Q: A tryptophan on one of the target's strands lies amid the site this nanobody faces. The target is a Tox-MPTase3 domain-containing protein from an Elusimicrobiota bacterium, possibly just one domain of it.

Target: MDGKKIPESCTCYHVRKRLETVNKYLAGYNQHQPLTQTDPTATTIAMTSCLWGINRPWTYNYPGFYTLDPDIQAGITIHENEHRQQCINMGQKRYMELQKEKEYVLEVPAYTKERDFLEGKLTEKCK

Starting nanobody: QVKLQESGGGLVQPGGSLRLSCASSVPVSSINVLGWYRQAPGKQRELVAGIIDRSDLVYADSVKGRFTISRDDAKNTVFLQMNSLTTEDTAVYYCNALLVLDPGLHEYWGQGTQVTVSS

Computed backbone of the complex, before any changes:
Amino acid sequence: MDGKKIPESCTCYHVRKRLETVNKYLAGYNQHQPLTQTDPTATTIAMTSCLWGINRPWTYNYPGFYTLDPDIQAGITIHENEHRQQCINMGQKRYMELQKEKEYVLEVPAYTKERDFLEGKLTEKCK
Amino acid sequence: QVKLQESGGGLVQPGGSLRLSCASSVPVSSINVLGWYRQAPGKQRELVAGIIDRSDLVYADSVKGRFTISRDDAKNTVFLQMNSLTTEDTAVYYCNALLVLDPGLHEYWGQGTQVTVSS
């Protein structure tokens, strides 16, 4: 055992499955396709909104988030933190404009960070 | 589907006070982000005050110390107490709610109430 507290096979299975989903979504966004086209059955696990007038990010984790493996939760948190930084950096008006009309501009960086984190988990812990 | 209705606006002299109310058709305790916004003629709509996640209060710098946002869960109402009003506070005031519904984030606006601060 490499020092992990939970069964490595369960964690690695969930990380591989999430990584498959993230890569699918990135492929769609890299083609400028909306998520509803890439995966019509996609459900929201967490979301970040940029509050009007104060450029303050607000993140909500749906109940299903809390049922996920800690490594999956961490990856999604990294994804949402990218959105939070986007809100701070570009401001509410620009953020919401992109979310409505060119969501791939926001989502590609967020999913890329999530993917990189998950790939690191696989390399580090799941051989 | 969620309805928000503002009331309490009107004409008031500088230095005066008004209390705005926003009645909600759903329990205010179930709303994730509550806000008061205002829009003066020729200006963009701006945040005045908000309640985030039931307890995190935010205020625009221009109203800090003069305005207080609050809510009354029993009355299903959000309030904006406005004190020490100046002509710069003249605007249409809007109530706003962000509600996470299963699933999805939904945003609702009231129709607005006019506040005019004038001698």

How do they meet?

A: That tryptophan, the target's W58, contacts all three of the binder's CDR loops, while the binder's framework meets the target's W52 and I54. Numbering is sequential along each chain, not by an antibody scheme. Every structure and outcome here is a computer prediction rather than a measurement.

Q: The first round swaps N32I in the binder's CDR1, where the asparagine rests against the target's W58. Where does it stand relative to the start?

A: Far behind, by prediction. No reliable pose emerges, so new contacts are unknown. Branched, nonpolar isoleucine may disturb a loop shape that asparagine supports.

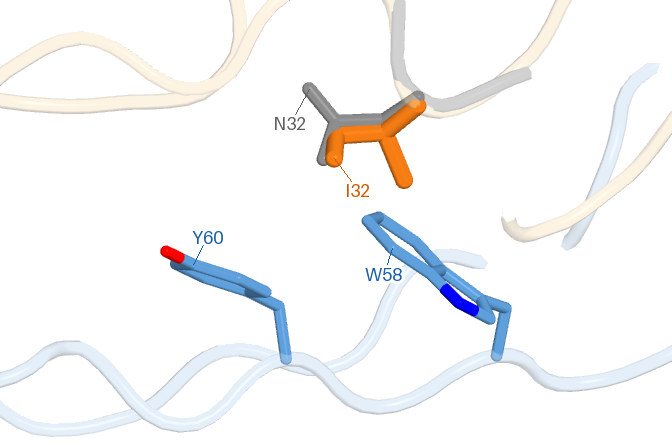
N32I near the target's W58 and Y60, with the old side chain gray, the new one orange and target residues blue. Here and below, any dashes link polar atoms that lie close in one sampled model; the description keeps to bonds found in a majority of the models.

Q: The binder's V33 in CDR1 touches the target's W58, and its R54 in CDR2 has no lasting contact. With V33I and R54G together, should we expect improvement?

A: Yes, improvement is expected, and this becomes the running best. I33 reaches the target's L51 as well as W58. The binder's I52 leaves L51, and its V100 gains the target's M47. G54 remains out of contact. The extra carbon plausibly fills a hydrophobic gap, but neither swap can be credited alone.

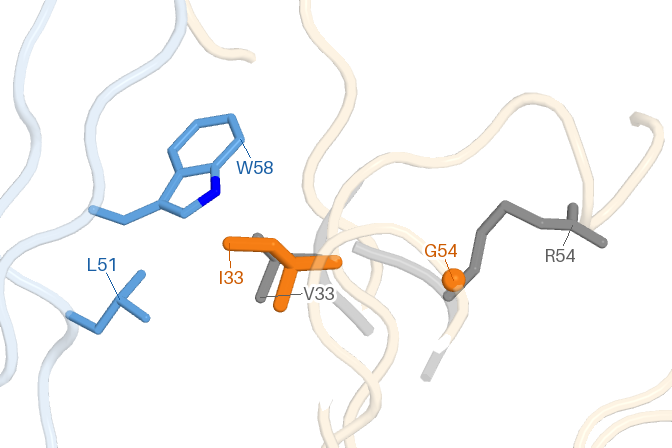
V33I and R54G, with the target's L51 and W58.

Q: L105 in CDR3 lies against the target's M47 and W58. Is binding diminished by L105F?

A: Yes, predicted binding is diminished. The ring meets the target's M47 and S49 but not W58, which the binder's L98 picks up. The binder's V100 loses M47, perhaps crowded out.

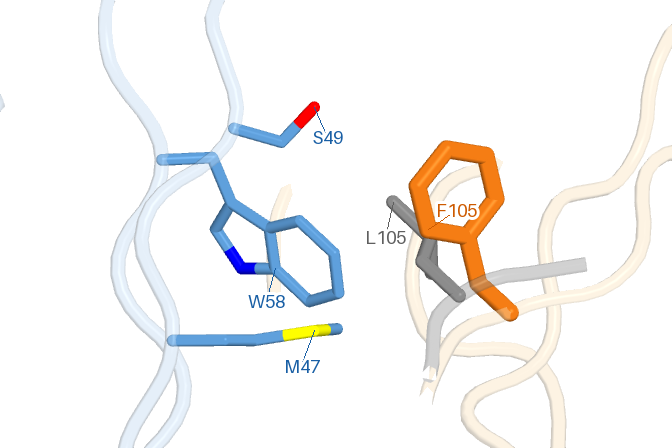
L105F with the target's M47, S49 and W58.

Q: L99 in CDR3 keeps no hold on the target. Does L99K make a better or a worse binder?

A: A better one, as modelled, so it is carried forward. Lysine makes no lasting contact either, leaving the gain unexplained by the interface.

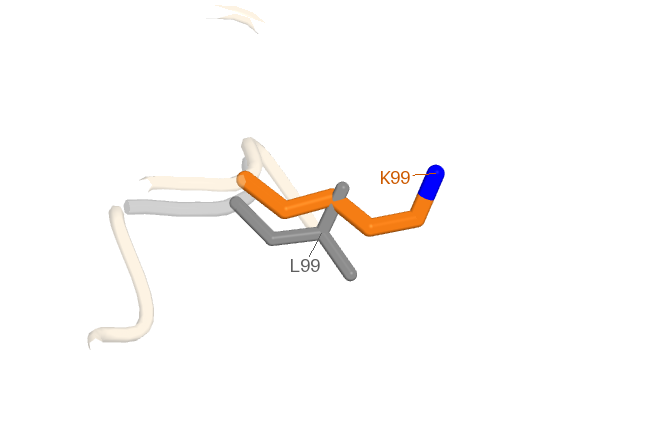
L99K, with no target residue near enough to draw.

Q: D53 in CDR2 touches and hydrogen-bonds to the target's W58. How does D53T fare against the running best?

A: It is predicted to fare worse. Threonine loses W58, and the binder's E107 loses a hydrogen bond to the target's W52, though its D102 gains the target's Y62. Aspartate's carboxylate probably suits the tryptophan's ring NH better.

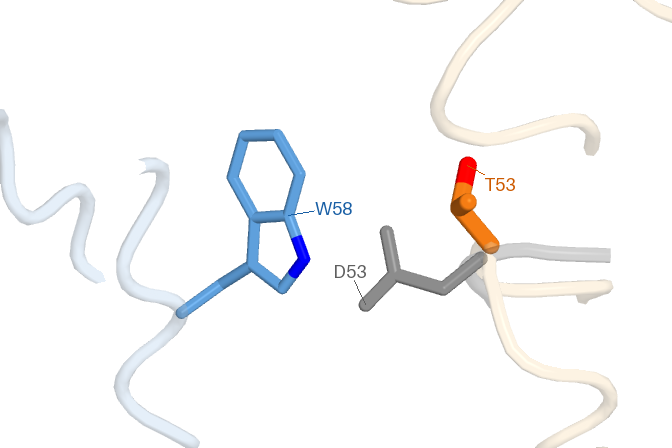
D53T with the target's W58.

Q: Next, D53N alters that same partner of W58, along with L98I in CDR3, where leucine grazes the target's L51. Where does the pair stand?

A: Far behind the running best in the predictions, with no trustworthy pose. Losing the charge or adding a branch near the backbone could be responsible; this round cannot separate them.

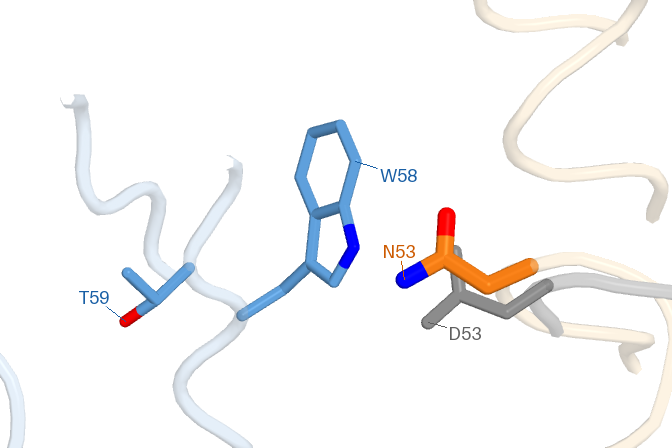
D53N with the target's W58 and T59.

Q: The binder's I33 nestles against the target's L51 and W58. Should we expect I33F to help?

A: No, expect a steep decline. The complex has no dependable arrangement, which suggests a space that accepts valine or isoleucine but not a rigid ring.

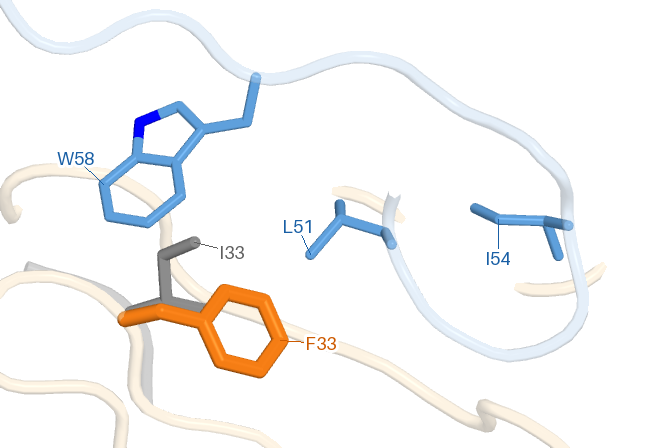
I33F with the target's L51, I54 and W58.

Q: The binder's L98 only brushes the target's L51. Does L98V diminish binding?

A: Yes, greatly, according to the prediction. Valine falls out of contact. The binder's Y37 gains a hydrogen bond to the target's W52 backbone, but its E107 loses the bond to W52 and its D53 sits less snugly against W58. Reach may matter here.

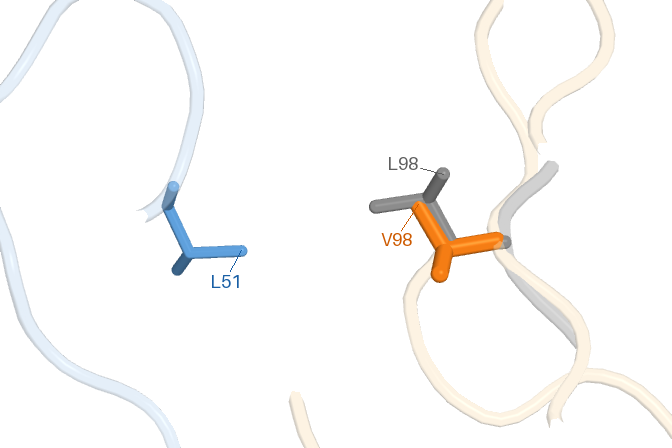
L98V with the target's L51.

Q: Does L98R, replacing that same light touch on L51, make a better or a worse binder?

A: A better predicted binder, and the new running best. Arginine hydrogen-bonds to the target's W52 backbone, probably because it is long enough to deliver a donor there. The gain comes despite the binder's L105 losing M47 and its E107 losing the bond to W52.

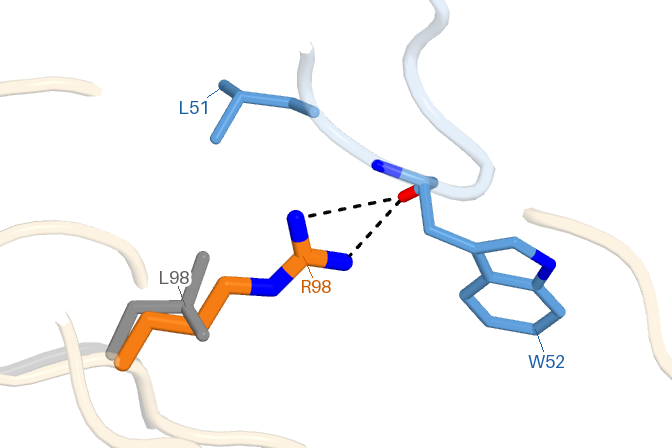
L98R with the target's L51 and W52.

Q: With the binder's R98 now bonded to the target's W52 backbone, how does R98N fare?

A: Much worse, as computed. Asparagine makes no lasting contact. The binder's Y37 bonds to that backbone and its L105 regains M47, while its I52 loses the target's I54. A polar group apparently needs enough length to be useful here.

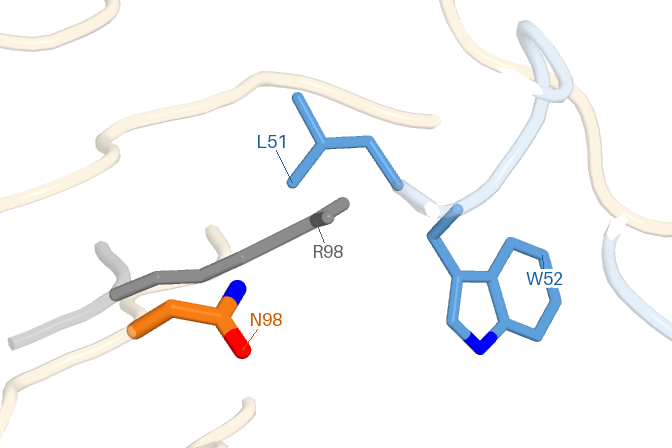
R98N with the target's L51 and W52.

Q: In this running best, the binder's L105 touches only the target's W58. Where does L105F stand now?

A: Far behind, by prediction. The ring keeps W58 and adds the target's M47 and S49, yet the binder's V100 again loses M47. That repeated loss points toward crowding, and shows that added contacts need not help.

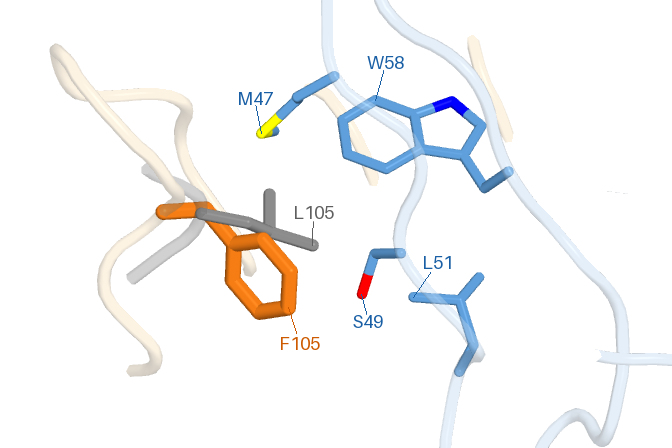
L105F with the target's M47, S49, L51 and W58.

Q: S55 in CDR2 has no regular partner on the target. Should we expect improvement from S55D?

A: No, expect no meaningful change. Aspartate finds no partner either, so its charge probably faces solvent. The running best stays.

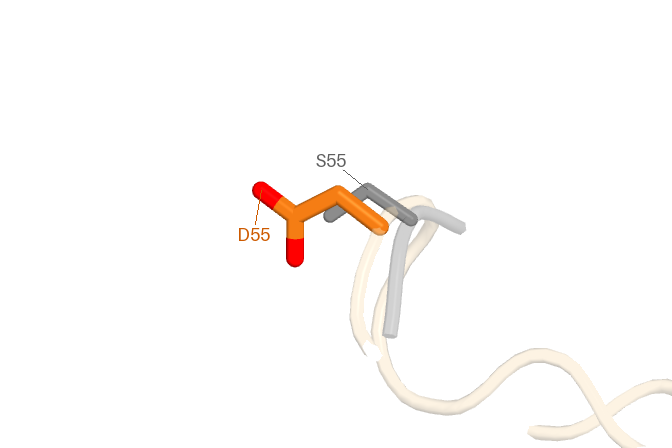
S55D, with no target residue within drawing range.

Q: D102 in CDR3 skims the target's T44 and Y62. Is binding diminished by D102G?

A: No, predicted binding is about the same, and the swap is not kept. The binder's G102 and P103 both form backbone hydrogen bonds to Y62. Added loop flexibility might offset their benefit.

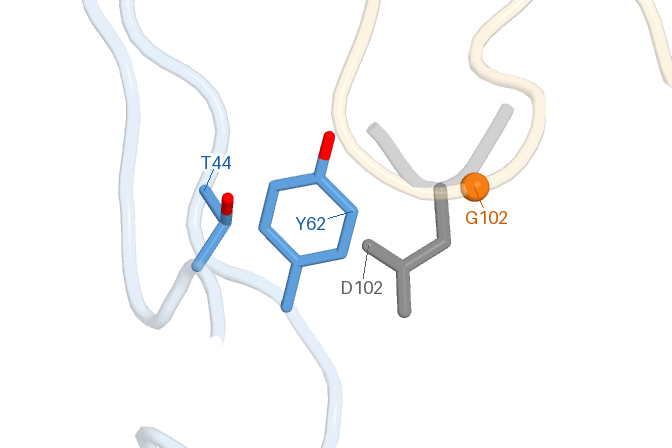
D102G with the target's T44 and Y62.

Q: L101 in CDR3 has a backbone hydrogen bond to the target's Y62. Is L101V better or worse?

A: Neither; it is modelled as comparable, so leucine stays. Valine has no persistent contact, suggesting that this bond is dispensable.

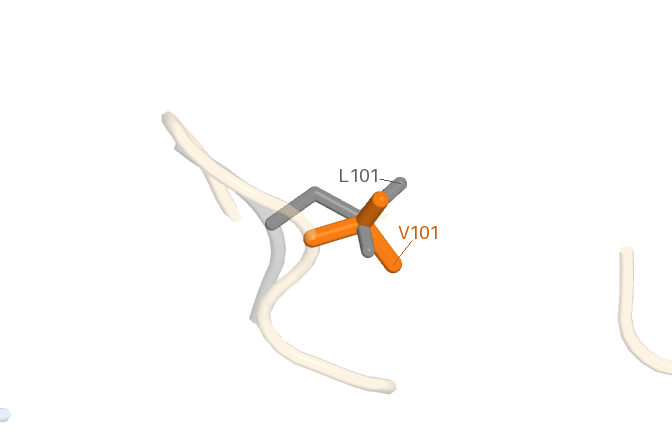
L101V, with no target residue close enough to show.

Q: The binder's D53 bonds to the target's W58, and its L105 leans on the same residue. How do D53Y and L105D fare together?

A: Far worse in the prediction, without a credible pose. One swap replaces a small acceptor with a bulky ring, and the other puts charge beside a hydrophobic surface. Either or both could be at fault.

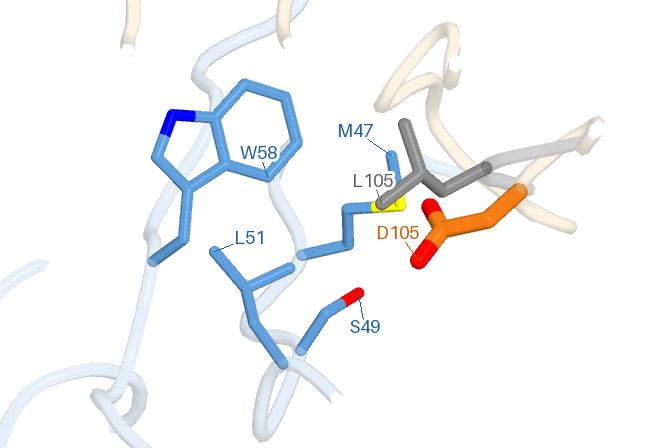
L105D laid onto the earlier design's pose, with the target's M47, S49, L51 and W58.

Q: V100 in CDR3 sits among the target's M47, W58, Y60 and Y62. Where does V100W stand?

A: Behind the running best, as predicted. Tryptophan keeps those partners, and the binder's V58 gains the target's I54. However, the binder's R45 leaves W52, its D53 fits less closely against W58, and its G104 loses a backbone bond to Y62. The bulk probably shifts the whole nanobody.

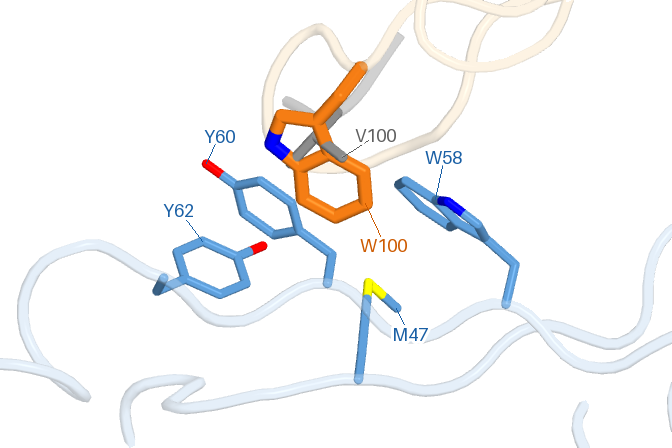
V100W with the target's M47, W58, Y60 and Y62.

Q: G104 in CDR3 makes that backbone hydrogen bond to the target's Y62. Should we expect G104A to improve things?

A: No, expect a large decline, with no pose to rely on. The loop may need a backbone bend that glycine permits, or lack room for a methyl group.

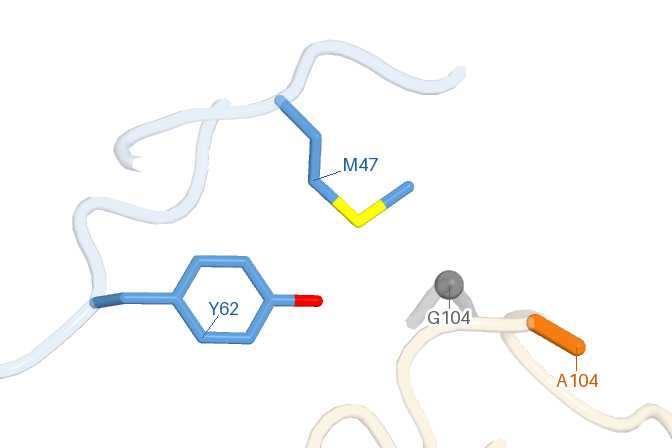
G104A with the target's M47 and Y62.

Q: Which design is best overall?

A: The one carrying V33I, R54G, L99K and L98R. It is predicted to bind far better than the start, with a confidently modelled interface.

Final nanobody: QVKLQESGGGLVQPGGSLRLSCASSVPVSSINILGWYRQAPGKQRELVAGIIDGSDLVYADSVKGRFTISRDDAKNTVFLQMNSLTTEDTAVYYCNARKVLDPGLHEYWGQGTQVTVSS

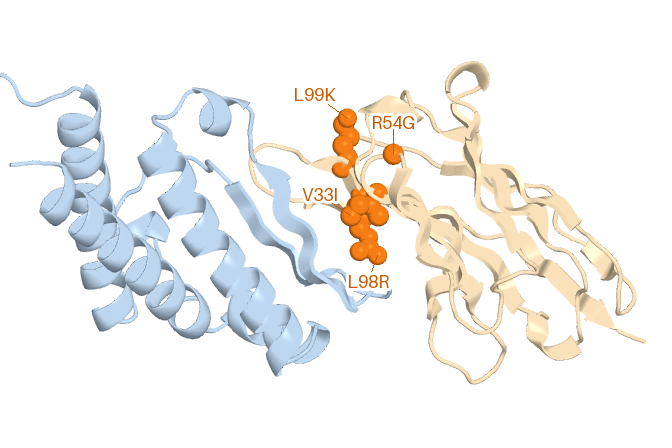
The final complex, with the target pale blue, the binder pale orange and side chains that differ from the start as orange spheres.

Q: What does this target want from a binder?

A: The predictions favor a close fit around the target's W58. On the binder, that means asparagine at 32, aspartate at 53 to accept a hydrogen bond, and modest aliphatic side chains at 33, 100 and 105. They also favor a long donor, arginine, at 98 for the target's W52 backbone, and glycine at 104 beside the target's Y62.

The binder's framework residues Y37, R45, L47 and W109 cover the target's W52 to I54 loop, its I52 touches I54, and its D56 forms a salt bridge with the target's R56, though none of these is tested by a swap. Binder positions 55, 101 and 102 tolerate the changes tried, and lysine is favored over leucine at 99 for reasons the contacts do not reveal.

The predictions argue against aromatic rings at binder positions 33, 100 and 105, short side chains at 98, isoleucine at 32, threonine at 53, and even alanine at 104.